User: The target is a peptidyl-prolyl cis-trans isomerase from Actinomycetota, and the binder is a nanobody, numbered sequentially along its chain.

Target: MRKTHKLALAILPIFLITACSTDGGVDSMTNQGQSSSALPEIGGTKGSKPSITAPSGQAPSTLQSKDIFIGSGKEAIATSTLEVHYTLMAWGTGQIVESSWDRGQTATFPLNGVIAGWQQGIPGMKEGGRRLLVIPPDLGYGAQGAGGAIGPNETLVFVVDLVSVI

Starting nanobody: QLQLVESGGGLVQAGGSMRLSCAASGTFRLSYMGWHRQAPGKQRELVAKIEDGITNYDDSVKGRFTISRDNTKNTVYLQMNSLKVEDTAVYYCAARPRYPVKQLYWGQGTQVTVSS

Predicted complex (target, then binder):
Amino acid sequence: MRKTHKLALAILPIFLITACSTDGGVDSMTNQGQSSSALPEIGGTKGSKPSITAPSGQAPSTLQSKDIFIGSGKEAIATSTLEVHYTLMAWGTGQIVESSWDRGQTATFPLNGVIAGWQQGIPGMKEGGRRLLVIPPDLGYGAQGAGGAIGPNETLVFVVDLVSVI
Amino acid sequence: QLQLVESGGGLVQAGGSMRLSCAASGTFRLSYMGWHRQAPGKQRELVAKIEDGITNYDDSVKGRFTISRDNTKNTVYLQMNSLKVEDTAVYYCAARPRYPVKQLYWGQGTQVTVSS
Repeated sequence: MRKTHKLALAILPIFLITACSTDGGVDSMTNQGQSSSALPEIGGTKGSKPSITAPSGQAPSTLQSKDIFIGSGKEAIATSTLEVHYTLMAWGTGQIVESSWDRGQTATFPLNGVIAGWQQGIPGMKEGGRRLLVIPPDLGYGAQGAGGAIGPNETLVFVVDLVSVI
Repeated sequence: QLQLVESGGGLVQAGGSMRLSCAASGTFRLSYMGWHRQAPGKQRELVAKIEDGITNYDDSVKGRFTISRDNTKNTVYLQMNSLKVEDTAVYYCAARPRYPVKQLYWGQGTQVTVSS
């Protein structure tokens, strides 16, 4: 019967509205809002090398920052020189490129001598803290890359432990 | 502090050869080592580099210059053959320690003068 076929077809597509009540997930069939917030998971305890779960999907197009541990000591500012531990992963490969933890030594950087993603993403961090930075290429090494493991237009995933502000 | 010390420059006749050395002080792990040059009245330009094990040369020196690195000494070399008067310049060693460093560190430079 045309009435029953029309009712059945119309009701089945409209039942997607029930998924709409779940935080607005229906309109986000693309999951752009949730995939833009899908930062790598960071594990590990304070004082040890973090684990970084390899991300999937599109890298964020803007600088992303998330505190993993909140520090309590001196605050980093734009003019600071920082003693840190760090771990770097390339988003595109999901591979750890470099980590100061593997060398067993902290590293010291003047903030004005590092990539723009650090210059923008580190201030406000306090000693004892750990911060995730997901850095788009234009705030990293750009279209040129840095050679080797960091090629052109690479998104960088940094986990930074602020050991001291000098 | 990362310090870079160049050596091996001087005067050489056209067609001759010269080897430059650059030693990096300290225990820094260097992701980049290379040579740049600045001729009188000109901008500093890349000559040759080793970055994460990959070598690159400016076209003007390909086939004449060879860059190499001694990983045990944190030292980079530039072997310059078939030198031309236009190779006359101050030659600067450059290095970048590790991520996230944006800028190269530079040596003081060594003069190379090629006479006709």

What is the site like?

Expert: It combines the target's strand residues Tyr86, Glu98, Phe109 and Phe158, helical residues Arg103, Trp118 and Tyr141, and loops around Val114 and Ala146. All structures here are modelled, so read every binding effect as a prediction rather than a measurement.

User: With the starting nanobody as the baseline, what does Arg98Gln/Val101Tyr in CDR3 do?

Expert: Predicted binding is essentially unchanged, so the baseline stays. Unlike the start, the mutant has a well-defined pose: Gln98 meets target Glu98 and Phe109, while Tyr101 lies against Phe109 and Pro110 and hydrogen-bonds to Thr108 and Tyr141. Why this brings no advantage is unclear.

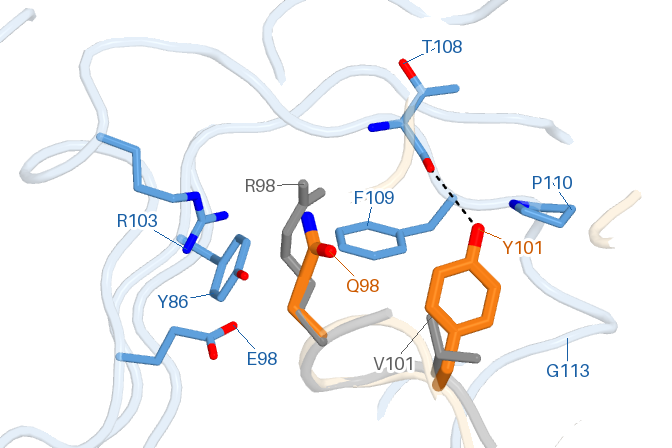
Arg98Gln/Val101Tyr near target Glu98 and Phe109, with old side chains gray, new ones orange and target residues blue. Dashes in these pictures mark polar contacts in a single prediction; the text counts only contacts that most of the models share.

User: And Tyr99Asp?

Expert: The predicted effect is negative. An aromatic ring gives way to a small acid, but neither design is placed reliably enough to compare contacts.

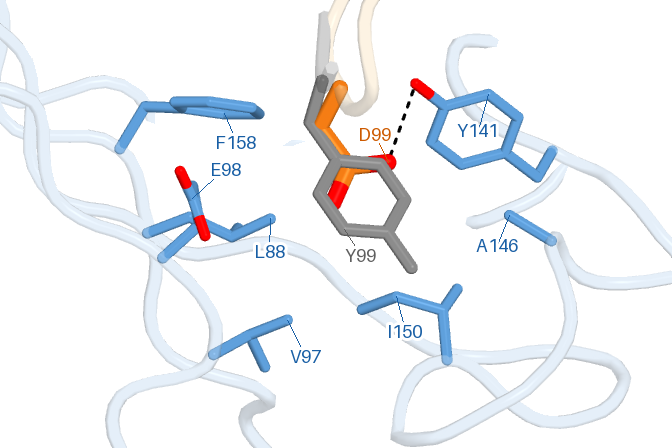
Tyr99Asp near target Leu88, Val97 and Glu98.

User: What about Arg98Lys/Tyr99Asp?

Expert: This mutant is inferior by the score. Lysine keeps the positive charge, so the recurring aspartate is the likelier cause, though the pose remains uncertain.

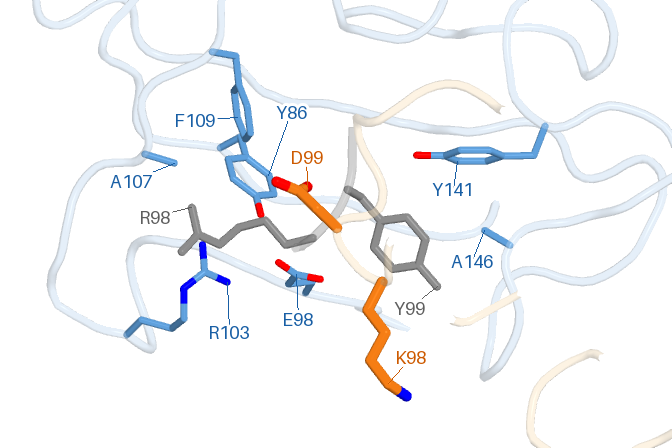
Arg98Lys/Tyr99Asp with target Glu98, Arg103 and Phe109.

User: How does Pro100Val fare?

Expert: The modelled interface improves greatly, making this the baseline. The previously unsettled nanobody now seats Val100 among target Tyr86, Phe109, Val114, Trp118 and Phe158. Its backbone hydrogen-bonds to target Tyr141 and the Ile115 backbone. Valine probably suits this hydrophobic pocket while freeing CDR3 from the constraint of proline's ring.

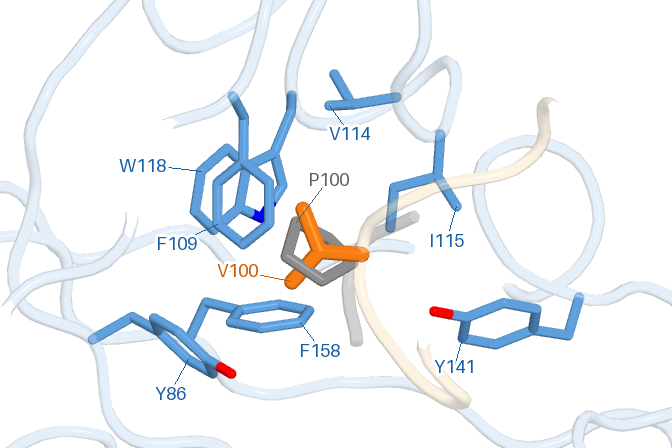
Pro100Val among target Tyr86, Trp118 and Phe158.

User: What happens with Tyr99Leu?

Expert: Predicted binding is sharply reduced. Tyr99 rests against target Leu88, Val97, Glu98, Ala146 and Ile150, whereas the leucine mutant has no dependable placement. Hydrophobicity alone seems insufficient here.

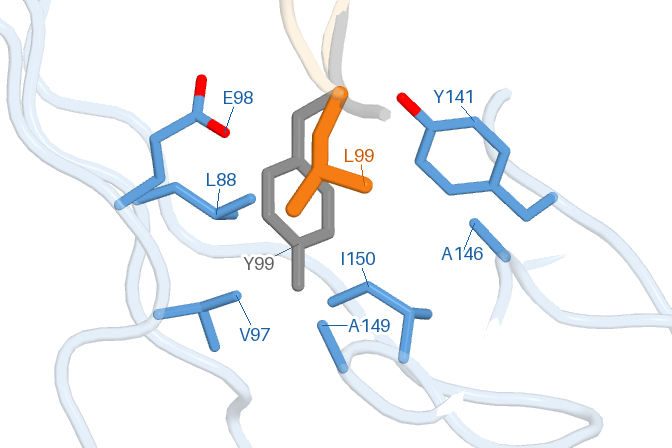
Tyr99Leu beside target Leu88, Val97 and Ile150.

User: And Arg98His?

Expert: The modelled interaction gets much weaker. Arg98 hydrogen-bonds to the target's Ala146 backbone and touches Gly147; with histidine, the pose becomes uncertain. The shorter, mostly neutral side chain may not reach that loop.

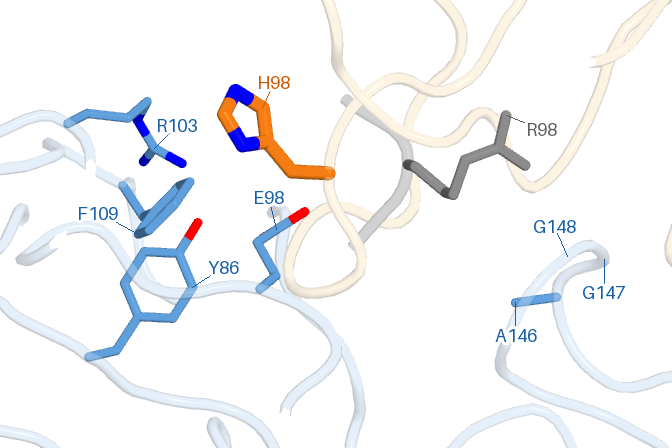
Arg98His near target Ala146 and Gly147.

User: What does Val100Thr do?

Expert: Its predicted effect is strongly negative, and no reliable pose remains. Threonine has nearly valine's shape but replaces a methyl with a hydroxyl, which is probably costly to bury among the target's aromatic rings.

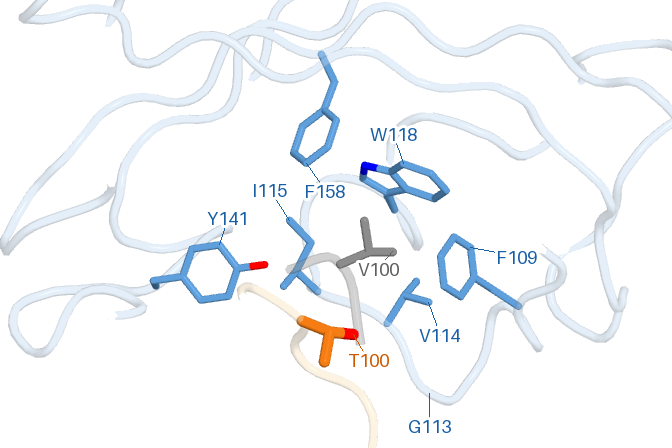
Val100Thr laid onto the baseline pose, with target Phe109, Trp118 and Phe158.

User: How about Val101Ser?

Expert: Predicted binding is improved, and Ser101 joins the baseline. Both side chains touch target Phe109. Elsewhere, binder Gln1 gains a hydrogen bond to target Thr108, binder Thr27 loses one to target Arg103, and binder Phe28 leaves Phe109. These exchanges do not clearly explain the gain.

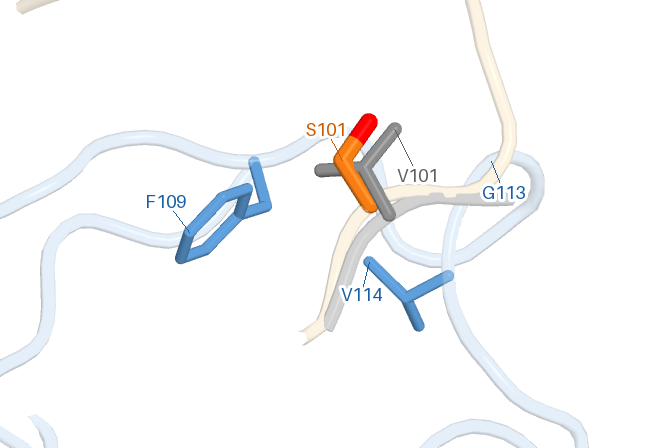
Val101Ser beside target Phe109, Gly113 and Val114.

User: What comes of Arg98Ser/Tyr99Phe?

Expert: The modelled interface deteriorates markedly. Ser98 touches target Phe109 instead of holding Ala146 and Gly147 as arginine does. Phe99 keeps tyrosine's neighbours and adds backbone hydrogen bonds to target Glu98 and Tyr141, while binder Val100 loses its bond to Tyr141. Either mutation could be responsible.

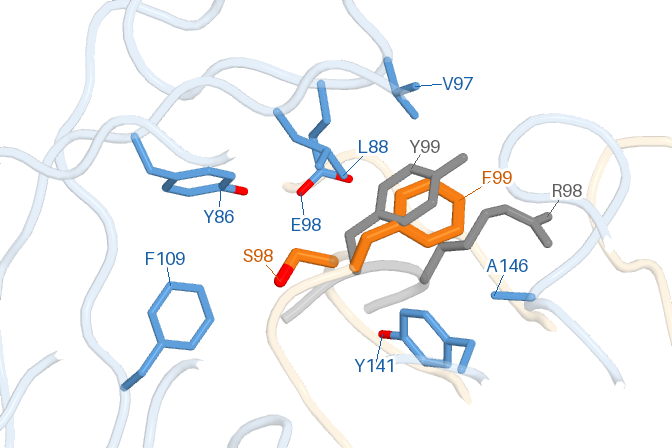
Arg98Ser/Tyr99Phe with target Glu98, Phe109 and Ala146.

User: And Tyr99Phe/Ser101Val?

Expert: It is far inferior by the score. Phe99 retains the ring's packing and Val101 still meets target Phe109, but binder Arg29 and Arg98 lose their hydrogen bonds to the target's Val97 and Ala146 backbones. Giving up serine probably costs something, and tyrosine's hydroxyl may matter too.

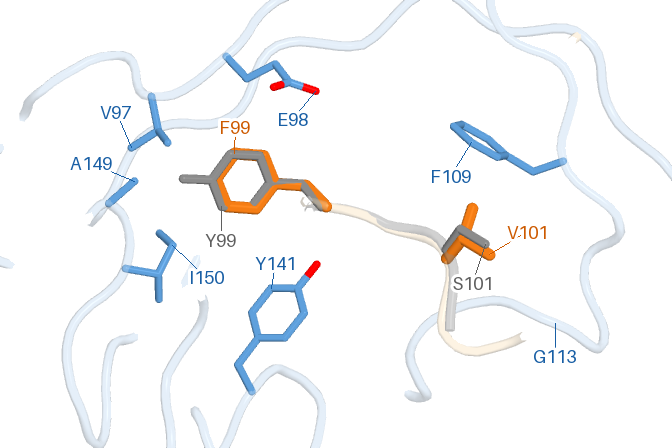
Tyr99Phe/Ser101Val near target Val97, Phe109 and Ala149.

User: What about Tyr99Asn/Ser101Tyr?

Expert: Predicted binding is greatly reduced. The nanobody can no longer be placed with confidence. Removing the ring that lies against target Leu88 and Ile150 is a plausible cause, but added bulk at binder position 101 may contribute.

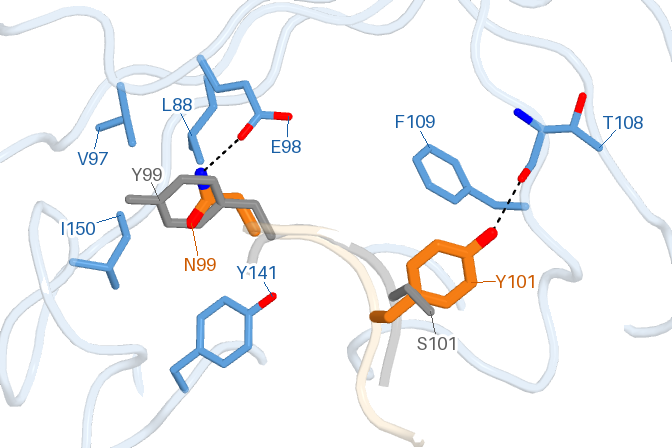
Tyr99Asn/Ser101Tyr with target Leu88, Phe109 and Ile150.

User: How does Val100Pro behave in this baseline?

Expert: The modelled interaction gets far weaker. Proline keeps most pocket contacts but loses target Tyr86, and the pose shifts. Despite some new contacts, binder Gln1 and Arg29 lose hydrogen bonds, and binder Phe28 leaves target Arg103. This suggests that position 100 helps orient the whole nanobody.

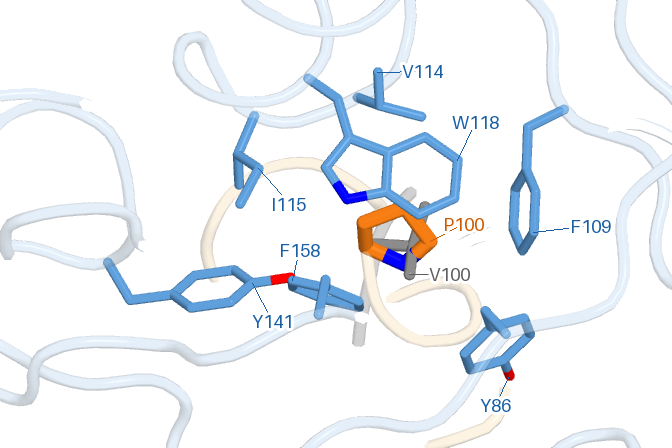
Val100Pro among target Tyr86, Ile115 and Trp118.

User: And Val100Arg/Ser101His?

Expert: The predicted effect is large and negative, with no trustworthy pose. A long, charged arginine probably fits poorly in valine's hydrophobic pocket, although histidine's share cannot be separated.

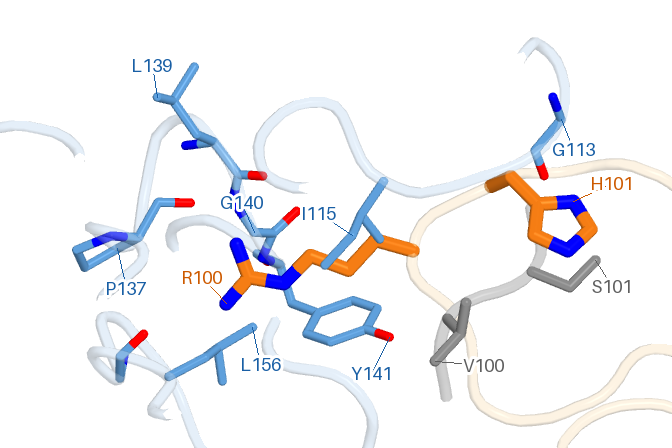
Val100Arg/Ser101His laid onto the baseline pose, with target Ile115, Leu139 and Tyr141.

User: What does Thr27Trp/Tyr105Phe, in CDR1 and CDR3, do?

Expert: It is superior by the score and becomes the baseline. Thr27 only grazes target Arg103, whereas Trp27 spreads across target Tyr86, Glu98, Ser100, Arg103 and Gln105 and hydrogen-bonds to the Thr106 backbone. Binder Phe28 moves from Arg103 to target Phe109, and binder Arg29 comes near the like-charged Arg103. Binder position 105 makes only light contact with either ring, so the broad indole is the likelier contributor, though neither mutation is tested alone.

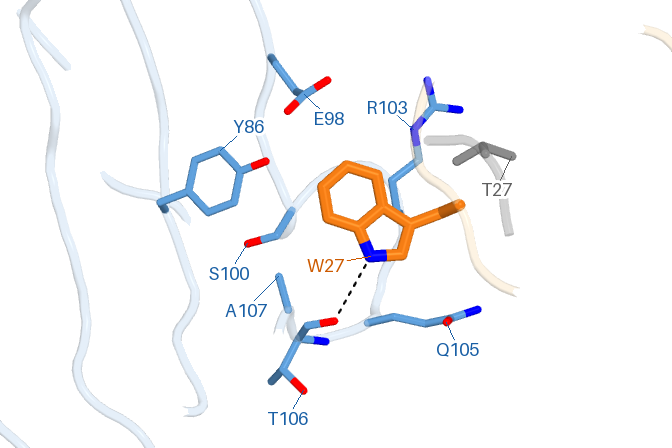
Thr27Trp with target Tyr86, Arg103 and Thr106.

User: How about Phe28Tyr in CDR1?

Expert: Predicted binding is about unchanged, and the baseline keeps Phe28. Both rings lie against target Ala107 and Phe109. Tyrosine adds a hydrogen bond to the target's Thr108 backbone, which may only repay the cost of taking its hydroxyl out of water.

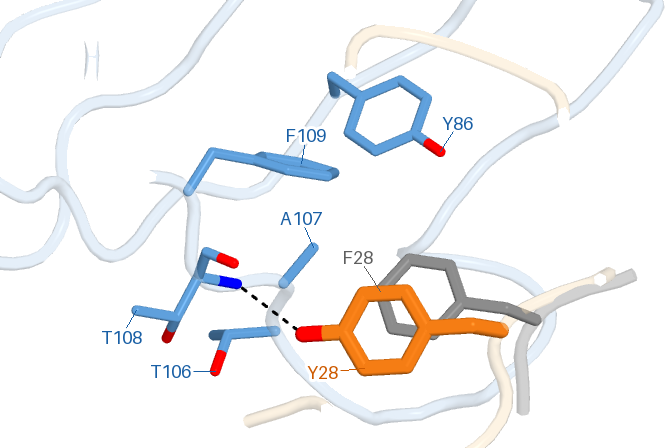
Phe28Tyr beside target Ala107, Thr108 and Phe109.

User: And Tyr99Ala?

Expert: The modelled interface deteriorates severely. In this baseline, Tyr99 supplements its packing with a hydrogen bond to the target's Ala149 backbone, whereas alanine merely brushes the surface. Binder Arg98 leaves target Ala146 and Gly147 for a Val97 backbone hydrogen bond and a Glu98 salt bridge, which apparently cannot replace the ring.

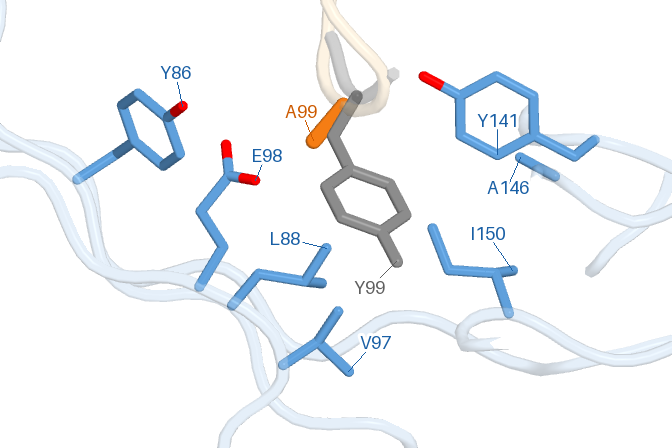
Tyr99Ala near target Leu88, Glu98 and Ile150.

User: Which design is best overall?

Expert: The one carrying Thr27Trp/Pro100Val/Val101Ser/Tyr105Phe. Its predicted binding is greatly improved over the start, and its interface is confidently modelled.

Final nanobody: QLQLVESGGGLVQAGGSMRLSCAASGWFRLSYMGWHRQAPGKQRELVAKIEDGITNYDDSVKGRFTISRDNTKNTVYLQMNSLKVEDTAVYYCAARPRYVSKQLFWGQGTQVTVSS

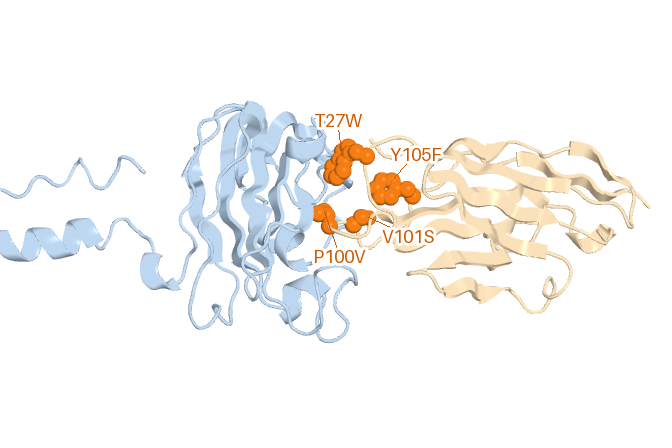
The final complex, with the target pale blue, the binder pale orange and side chains that differ from the start as orange spheres.

User: What does this target want from a binder?

Expert: The predictions favor a CDR3 built around Arg98, Tyr99 and Val100: a long hydrogen-bond donor reaching the target's Ala146 loop, a tyrosine against target Leu88 and Ile150, and a small, branched hydrophobe in the pocket at target Trp118. At binder position 101, serine is preferred to valine. In CDR1, they favor Trp27, tested only together with Phe105, and accept either phenylalanine or tyrosine at 28.

They disfavor shortening Arg98, replacing Tyr99, or putting proline or a polar side chain at 100. Even a close match in shape, such as threonine for valine, can carry a large predicted cost.